Nanobody mutations at the surface of a CHC2-type zinc finger protein

A phenylalanine on one of the target's helices marks this site, offering its ring to the nanobody's CDR3 loop. The target is a zinc finger CHC2-type domain-containing protein from Eubacteriales, and the sequence may cover just one domain. All structures and outcomes here are a prediction model's view of the interface, with none measured in a lab.

Target sequence: MKVINAAVIDKIKEFNNIEDVIGENIKLEKKGASYTGLCPFHKEKTPSFHVNSKDGYYKCFGCGEAGDVITFIEKYKNYSFQEAVEYLADRANITLQEASVKKKLKMIS

Starting nanobody: QVQLVESGGGLVQAGDSLRLSCAASGRTDRILQMAWFRQAPGKEREFVAAISTIFGTTYYADSVRGRFTISKDNAKNTVNLRMNSLKSEDTAIYYCAASLYLRSGGEIEEEQVSYWGQGTQVTVSS

Backbone model:
């Protein structure tokens, strides 16, 4: 089990720009300071999926789905929170530390 | 770094109302969700309610839906939990939680919490 604390999350978000991560998976069109496209989480013909790169979140105005870059990976790839963080860490060459054996035993009980 | 301080806990009778507050200080600009969890004696800590700092949307555990209301006062950097129609089953230590993780529509898992408060005791006698 990997250690996922606030510093790790900050680093994940710093080195995985949400527009780049999302744009590798779906088509985005830049519109001013944000990006738009068709939502990958529900069917639609009119783009309602918005990516706010400055604040690091997406929101679909059609289905209400919203999240950060970690949430996008969770939902798009059907990953757990742990798996999504590990995926993004690997993508950015960030090394995650293992939890200590003593902590793992206490957490399991 | 973020510090969370809960207040407002105490001893009340079943059917009473109580209001908990959580003051957030420090580097609060990156907090994307605030939440309340609780831990009853001999049980695991469980999710109670969450609020998005960006969208203001709320989500509640089934056990408190309709009785509890989470709200945020942006001017004071506080999150409140108004608890109505209290039951003995609501007896627990209540923890304020902050997350750097954003998700619409759903409870927050403990692994997604970035900062915890020290907790405040709520005791509901019958």
């Amino acid at each position: 089990m990997k250690v996922i604390n606030a510093a790790v999350i900050d680093k994940i978000k710093e080195f995985n720009n949400i527009e780049d991560v999302i744009g590798e998976n779906i088509k985005l069109e830049k519109k001013g300071a944000s990006y738009t496209g068709l939502c990958p989480f529900h069917k639609e013909k009119t783009p309602s999926f918005h990516v706010n790169s400055k604040d690091g979140y997406y929101k679909c105005f059609g289905c209400g789905e919203a999240g950060d870059v970690i949430t996008f990976i969770e939902k798009y790839k059907n990953y757990s929170f742990q798996e999504a963080v590990e995926y993004l860490a690997d993508r950015a060459n960030i090394t995650l530390q293992e939890a200590s054996v003593k902590k793992k035993l206490k957490m399991i009980s | 770094q973020v510090q969370l301080v809960e207040s407002g806990g105490g001893l009340v009778q079943a059917g009473d109302s109580l209001r908990l507050s959580c003051a957030a200080s420090g580097r609060t600009d990156r907090i994307l969700q605030m939440a309340w969890f609780r831990q009853a004696p001999g049980k695991e800590r469980e999710f109670v309610a969450a609020i998005s700092t960006i969208f203001g949307t709320t989500y509640y555990a089934d056990s408190v839906r309709g009785r509890f209301t989470i709200s945020k006062d942006n001017a004071k950097n506080t999150v409140n939990l108004r608890m109505n129609s209290l039951k003995s089953e609501d007896t627990a230590i209540y923890y304020c939680a902050a997350s750097l993780y954003l998700r619409s529509g759903g409870e927050i898992e403990e692994e997604q919490v970035s900062y915890w408060g020290q907790g405040t005791q709520v005791t509901v006698s019958s």

That ring, target Phe81, belongs to a helical surface that includes Ala6, Ile9, Asp10, Lys13, Thr71 and Glu74. The site continues over target Tyr57 and the stretch from Ala66 to Asp68. Each variant is built on and compared with the current lead, the best design so far.

Y115T ranks lower than the starting design. In CDR3, binder Tyr115 rests against target Ala6, whereas threonine finds no lasting contact. The shorter side chain probably cannot reach the helix, and tyrosine stays.

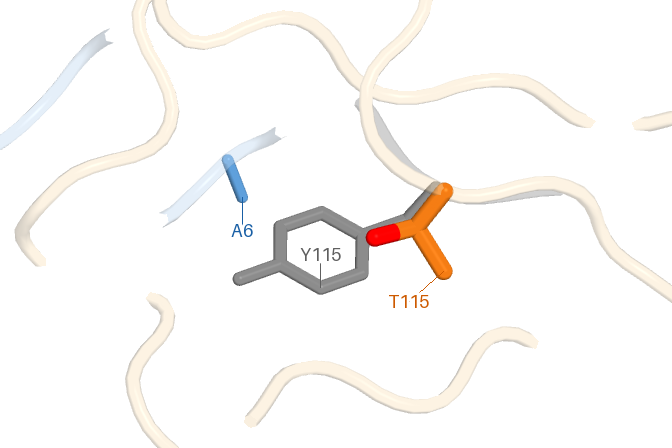
Y115T beside target Ala6, with the old side chain in gray, the new one in orange and target residues in blue. Here and below, any dashes link polar atoms that lie close in one sampled model; the text counts only contacts that most of the models share.

L100E is far less likely to bind, by the model. Binder Leu100 in CDR3 lies against target Ala6 and Ile9, and its backbone hydrogen-bonds to Lys13. With glutamate, the model cannot place the nanobody reliably. The likely cost is forcing a charge against nonpolar side chains, and the mutation is dropped.

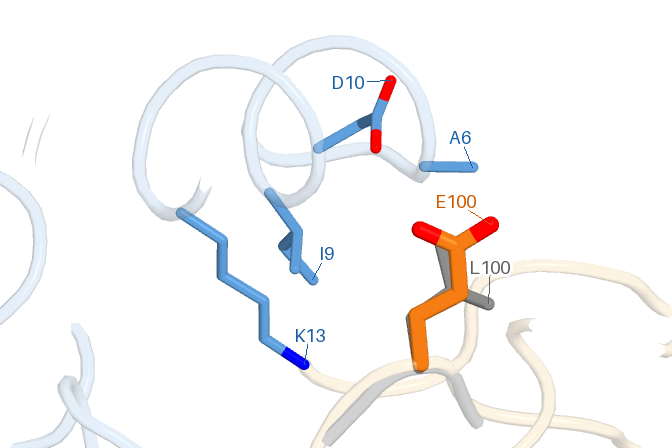
L100E with target Ala6, Ile9, Asp10 and Lys13.

Y101I and S104A, both in CDR3, together rank far higher and become the current lead. Binder Tyr101 touches target Ile70, Thr71, Glu74 and Phe81 and hydrogen-bonds to Glu74; isoleucine instead settles against Ile9 and Phe81. Binder Ala104 keeps the packing and backbone pairing with target Ala66, giving up serine's additional hydrogen bond. Binder Tyr115 also loses touch with target Ala6. A better nonpolar fit may outweigh these losses, but neither mutation can be credited alone.

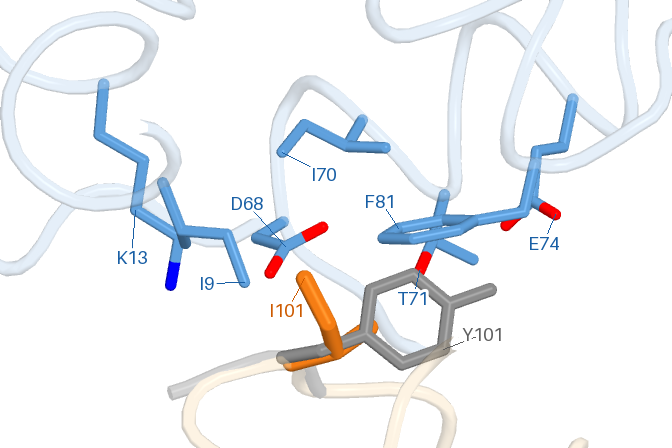
Y101I among target residues including Ile9, Ile70, Thr71, Glu74 and Phe81.

L102A ranks better and is carried forward. Like leucine, alanine at this CDR3 position touches target Tyr57, Gly67 and Asp68, with its backbone hydrogen-bonded to Asp68 and Thr71. Nearby, binder Phe55 trades a contact with target Lys59 for one with Gly67. The position seems to work mainly through its backbone, and a smaller side chain may let the neighboring loop settle.

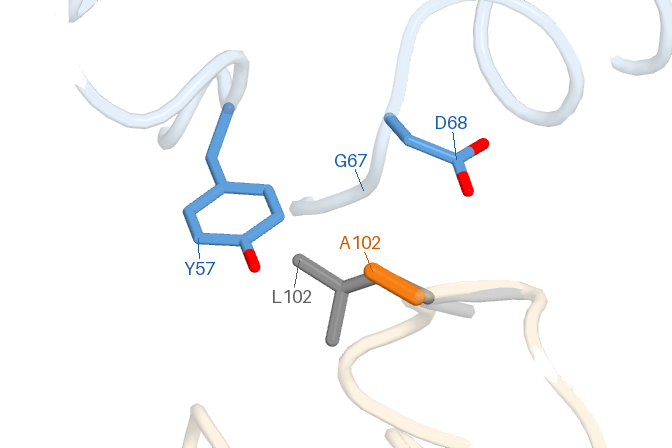
L102A against target Tyr57, Gly67 and Asp68.

With Q112F, the nanobody is expected to be a much weaker binder. Its CDR3 residue Gln112 touches target Phe81 and, in the current lead, hydrogen-bonds to Glu74. Phenylalanine keeps only the Phe81 contact. The lost bond could contribute, or a rigid ring may simply be too bulky here. Glutamine is retained.

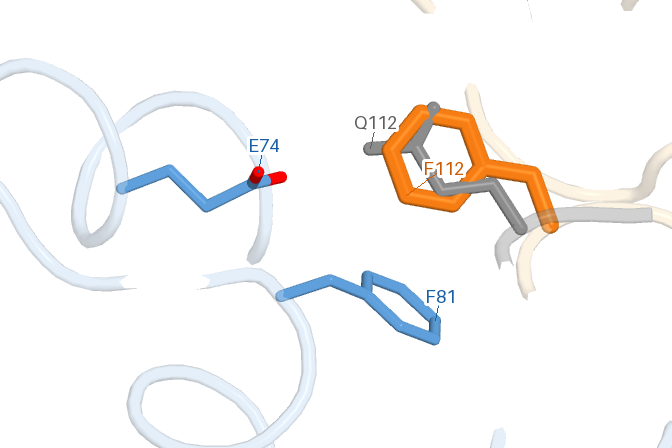
Q112F near target Glu74 and Phe81.

L32R, in CDR1, ranks higher and joins the current lead. Binder Leu32 only grazes target Lys13 and Tyr57, while arginine puts its positive charge near that of Lys13. Like charges normally repel, so the contacts do not explain the gain.

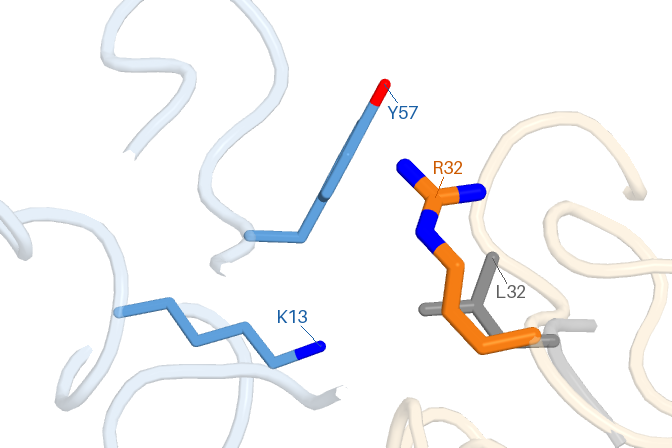
L32R near target Lys13 and Tyr57.

A102H ranks far worse and is discarded. Histidine preserves the backbone hydrogen bonds to target Asp68 and Thr71 and still touches Asp68, but both it and binder Phe55 lose contact with target Gly67. Glycine allows a very close approach, which a bulky neighbor could obstruct. That would also fit alanine's advantage over leucine.

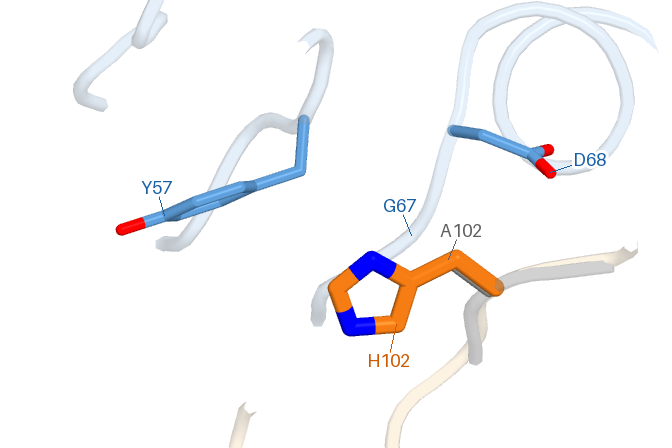
A102H with target Tyr57, Gly67 and Asp68.

F55Y, in CDR2, makes binding less likely, by the model. Binder Phe55 covers target Tyr57, Ala66 and Gly67. Tyrosine adds hydrogen bonds to the target backbone at Tyr58 and Gly67 but no longer leans on Tyr57. Satisfying the hydroxyl may draw the ring away from more useful packing, and phenylalanine stays.

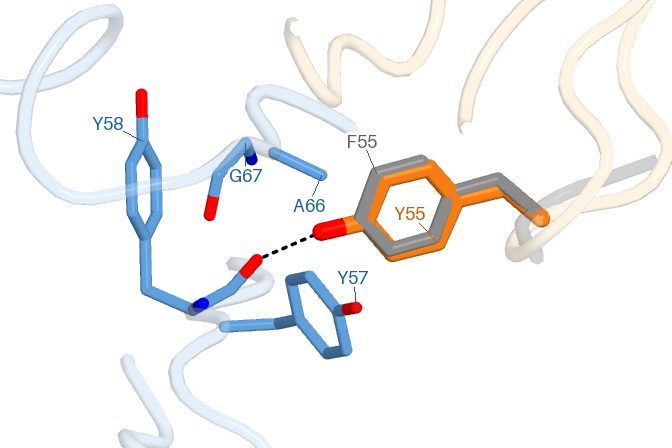
F55Y beside target Tyr57, Tyr58, Ala66 and Gly67.

The pair F55L and I101W ranks far lower and is not kept. In the current lead, binder Phe55 meets target Tyr57, Ala66 and Gly67, while binder Ile101 meets Ile9 and Phe81. The variant has no dependable predicted placement, so its contacts are unknown. Leucine may cover too little, or tryptophan may crowd the helices; the effects cannot be separated.

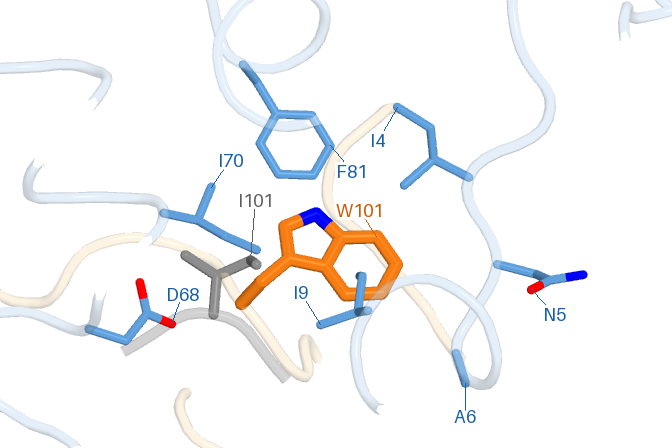
I101W laid onto the earlier design's pose, with target residues including Ala6, Ile9, Ile70 and Phe81.

F55R is expected to give a far weaker binder. The ring that lies across target Tyr57, Ala66 and Gly67 is gone, and the model settles on no convincing complex. A flexible, charged side chain is probably a poor substitute on this largely nonpolar patch. The current lead stands.

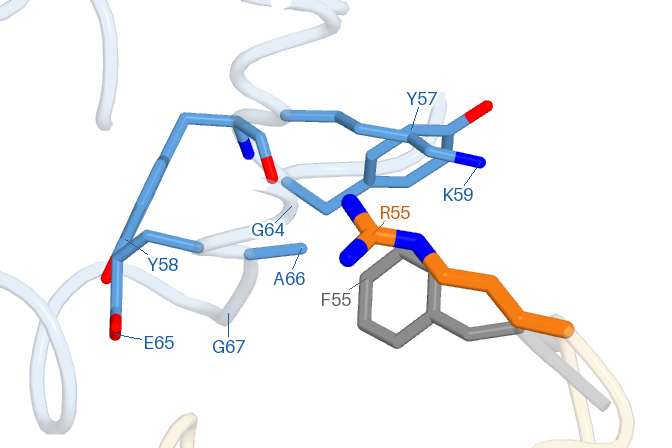
F55R laid onto the earlier design's pose, with target residues including Tyr57, Lys59, Ala66 and Gly67.

R30G combined with L100I ranks far worse, and neither is adopted. Glycine in CDR1 removes the packing and salt bridge between binder Arg30 and target Asp10, and binder Arg32 no longer sits near target Lys13. Binder Ile100 retains leucine's contacts with Ala6, Ile9 and Lys13. The lost salt bridge is the more visible suspect, though glycine's flexibility or isoleucine's different branching could also matter.

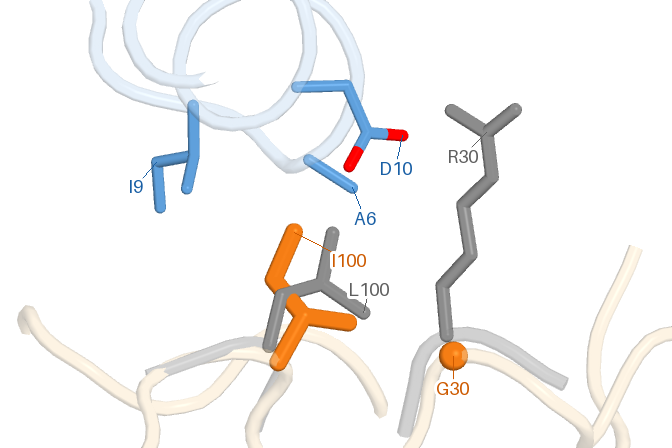
L100I and R30G with target Ala6, Ile9 and Asp10.

I54L leaves the ranking about where it is. Either side chain at this CDR2 position rests on target Tyr57, suggesting that the contact needs nonpolar bulk without depending on where the chain branches. The current lead keeps isoleucine.

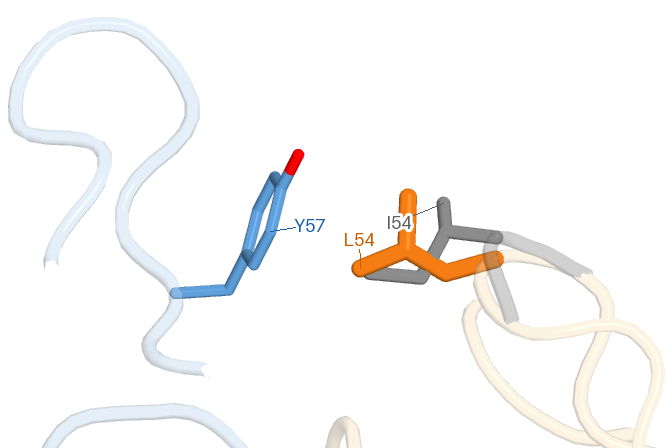
I54L against target Tyr57.

E111Q, in CDR3, ranks about level with the current lead and is not taken up. Glutamine keeps glutamate's contact with target Phe81 and adds a hydrogen bond to Gln82, while binder Glu109 comes near the like charge of target Glu74. These changes may cancel, or each may matter little.

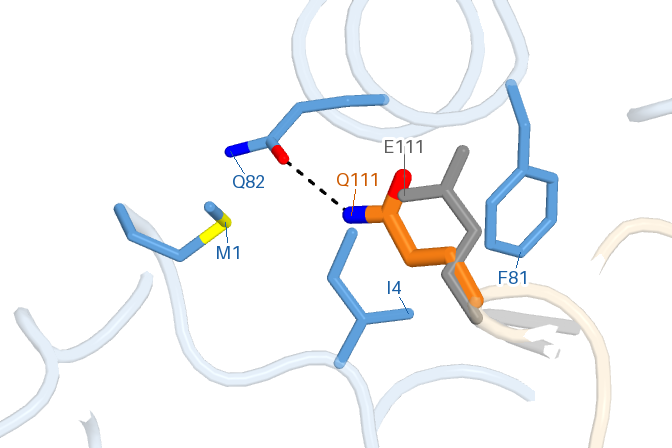
E111Q with target Met1, Ile4, Phe81 and Gln82.

R30K is about as likely to bind as the current lead, by the model. Lysine loses arginine's packing against target Asp10 but preserves the salt bridge, so the positive charge appears to be the useful feature. Arginine remains.

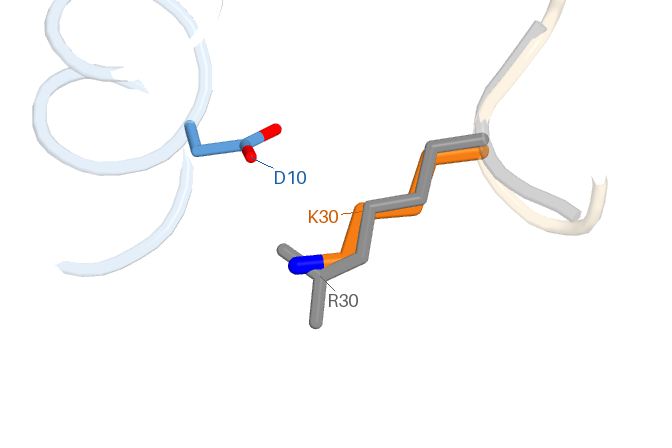
R30K facing target Asp10.

Y115W makes no appreciable difference to the ranking, and tyrosine is kept. Binder Tyr115 is back in contact with target Ala6 in the current lead, and tryptophan touches the same residue. Both rings seem to span a gap that threonine cannot, with no evident benefit from the larger one.

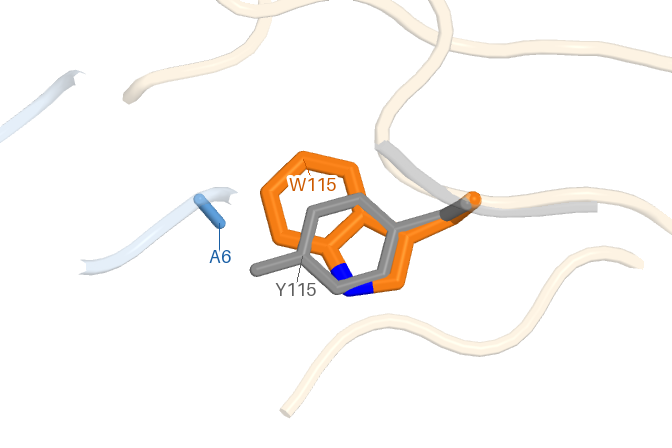
Y115W beside target Ala6.

L100Y together with S114W is expected to produce a much weaker binder. In CDR3, binder Ser114 only brushes target Ala6 and Ile9, whereas tryptophan spreads across Asn5, Ala6, Ile9 and Phe81 and hydrogen-bonds to the backbone of Ile4. Binder Tyr100 keeps target Ala6 and the bond to Lys13 but loses Ile9. Binder Ala102 also parts from target Gly67, and binder Tyr115 from Ala6. Either ring, or both, may be displacing existing packing, and the pair is dropped.

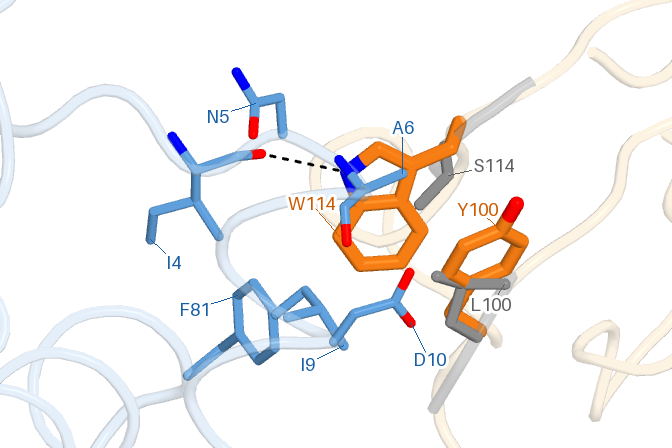
L100Y and S114W among target Ile4, Asn5, Ala6, Ile9, Asp10 and Phe81.

Q112V ranks about the same, so glutamine stays. In the current lead, binder Gln112 touches target Phe81 without its earlier hydrogen bond to Glu74, and valine makes the same contact. Since a small nonpolar residue is tolerated, bulk looks like a better explanation for the phenylalanine result than loss of polarity.

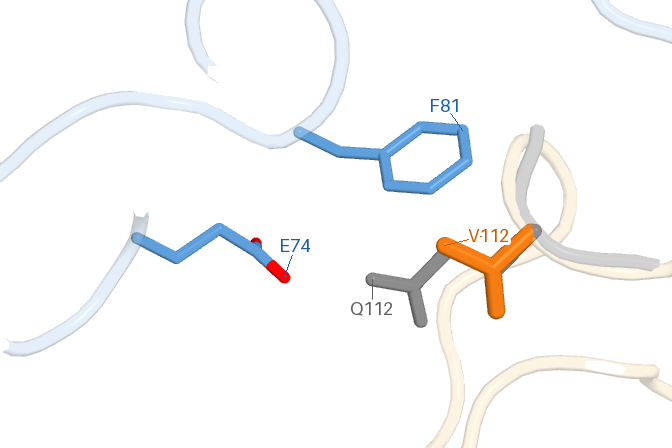
Q112V near target Glu74 and Phe81.

The best design overall carries L32R, Y101I, L102A and S104A. It ranks far higher than the starting nanobody, and its interface is predicted with confidence.

Final nanobody: QVQLVESGGGLVQAGDSLRLSCAASGRTDRIRQMAWFRQAPGKEREFVAAISTIFGTTYYADSVRGRFTISKDNAKNTVNLRMNSLKSEDTAIYYCAASLIARAGGEIEEEQVSYWGQGTQVTVSS

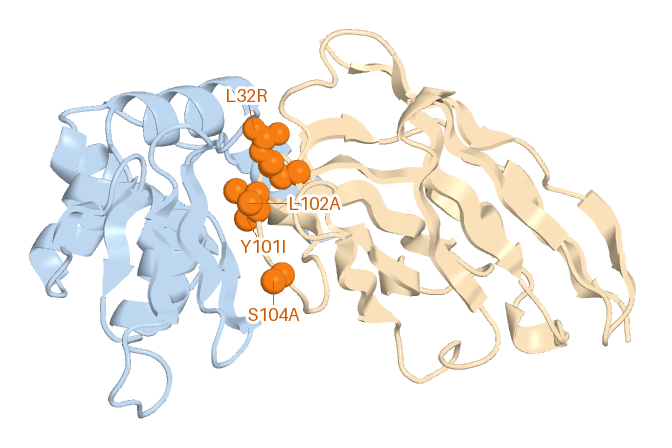
The whole final complex, with the target in pale blue, the binder in pale orange and the side chains that differ from the start as orange spheres.

The predictions favor a CDR3 that brings medium-sized nonpolar side chains to the target's helices: binder Leu100 against Ala6 and Ile9, and binder Ile101 against Ile9 and Phe81. Further along, they favor small residues, with binder Ala102 and Ala104 pairing their backbones with target Asp68 and Ala66. The support for Ile101 and Ala104 comes only as a pair. Binder Arg103, never varied, touches target Thr71 and forms a salt bridge with Glu74 in the final model.

Around this core, the model prefers phenylalanine at binder position 55, over target Tyr57, Ala66 and Gly67, and an aromatic residue at binder position 115 to reach Ala6. Arginine or lysine at binder position 30 suits target Asp10, and arginine outranks leucine at binder position 32 for unclear reasons. The binder has some freedom elsewhere, accepting isoleucine or leucine at 54, glutamate or glutamine at 111, and glutamine or valine at 112.

The predictions argue against glutamate at binder position 100, arginine or tyrosine at 55, threonine at 115, and bulky rings at 102 or 112. They also disfavor placing large aromatics at 100 and 114 together. On this target, new contacts appear to be worth little when they come at the expense of the close packing already in place.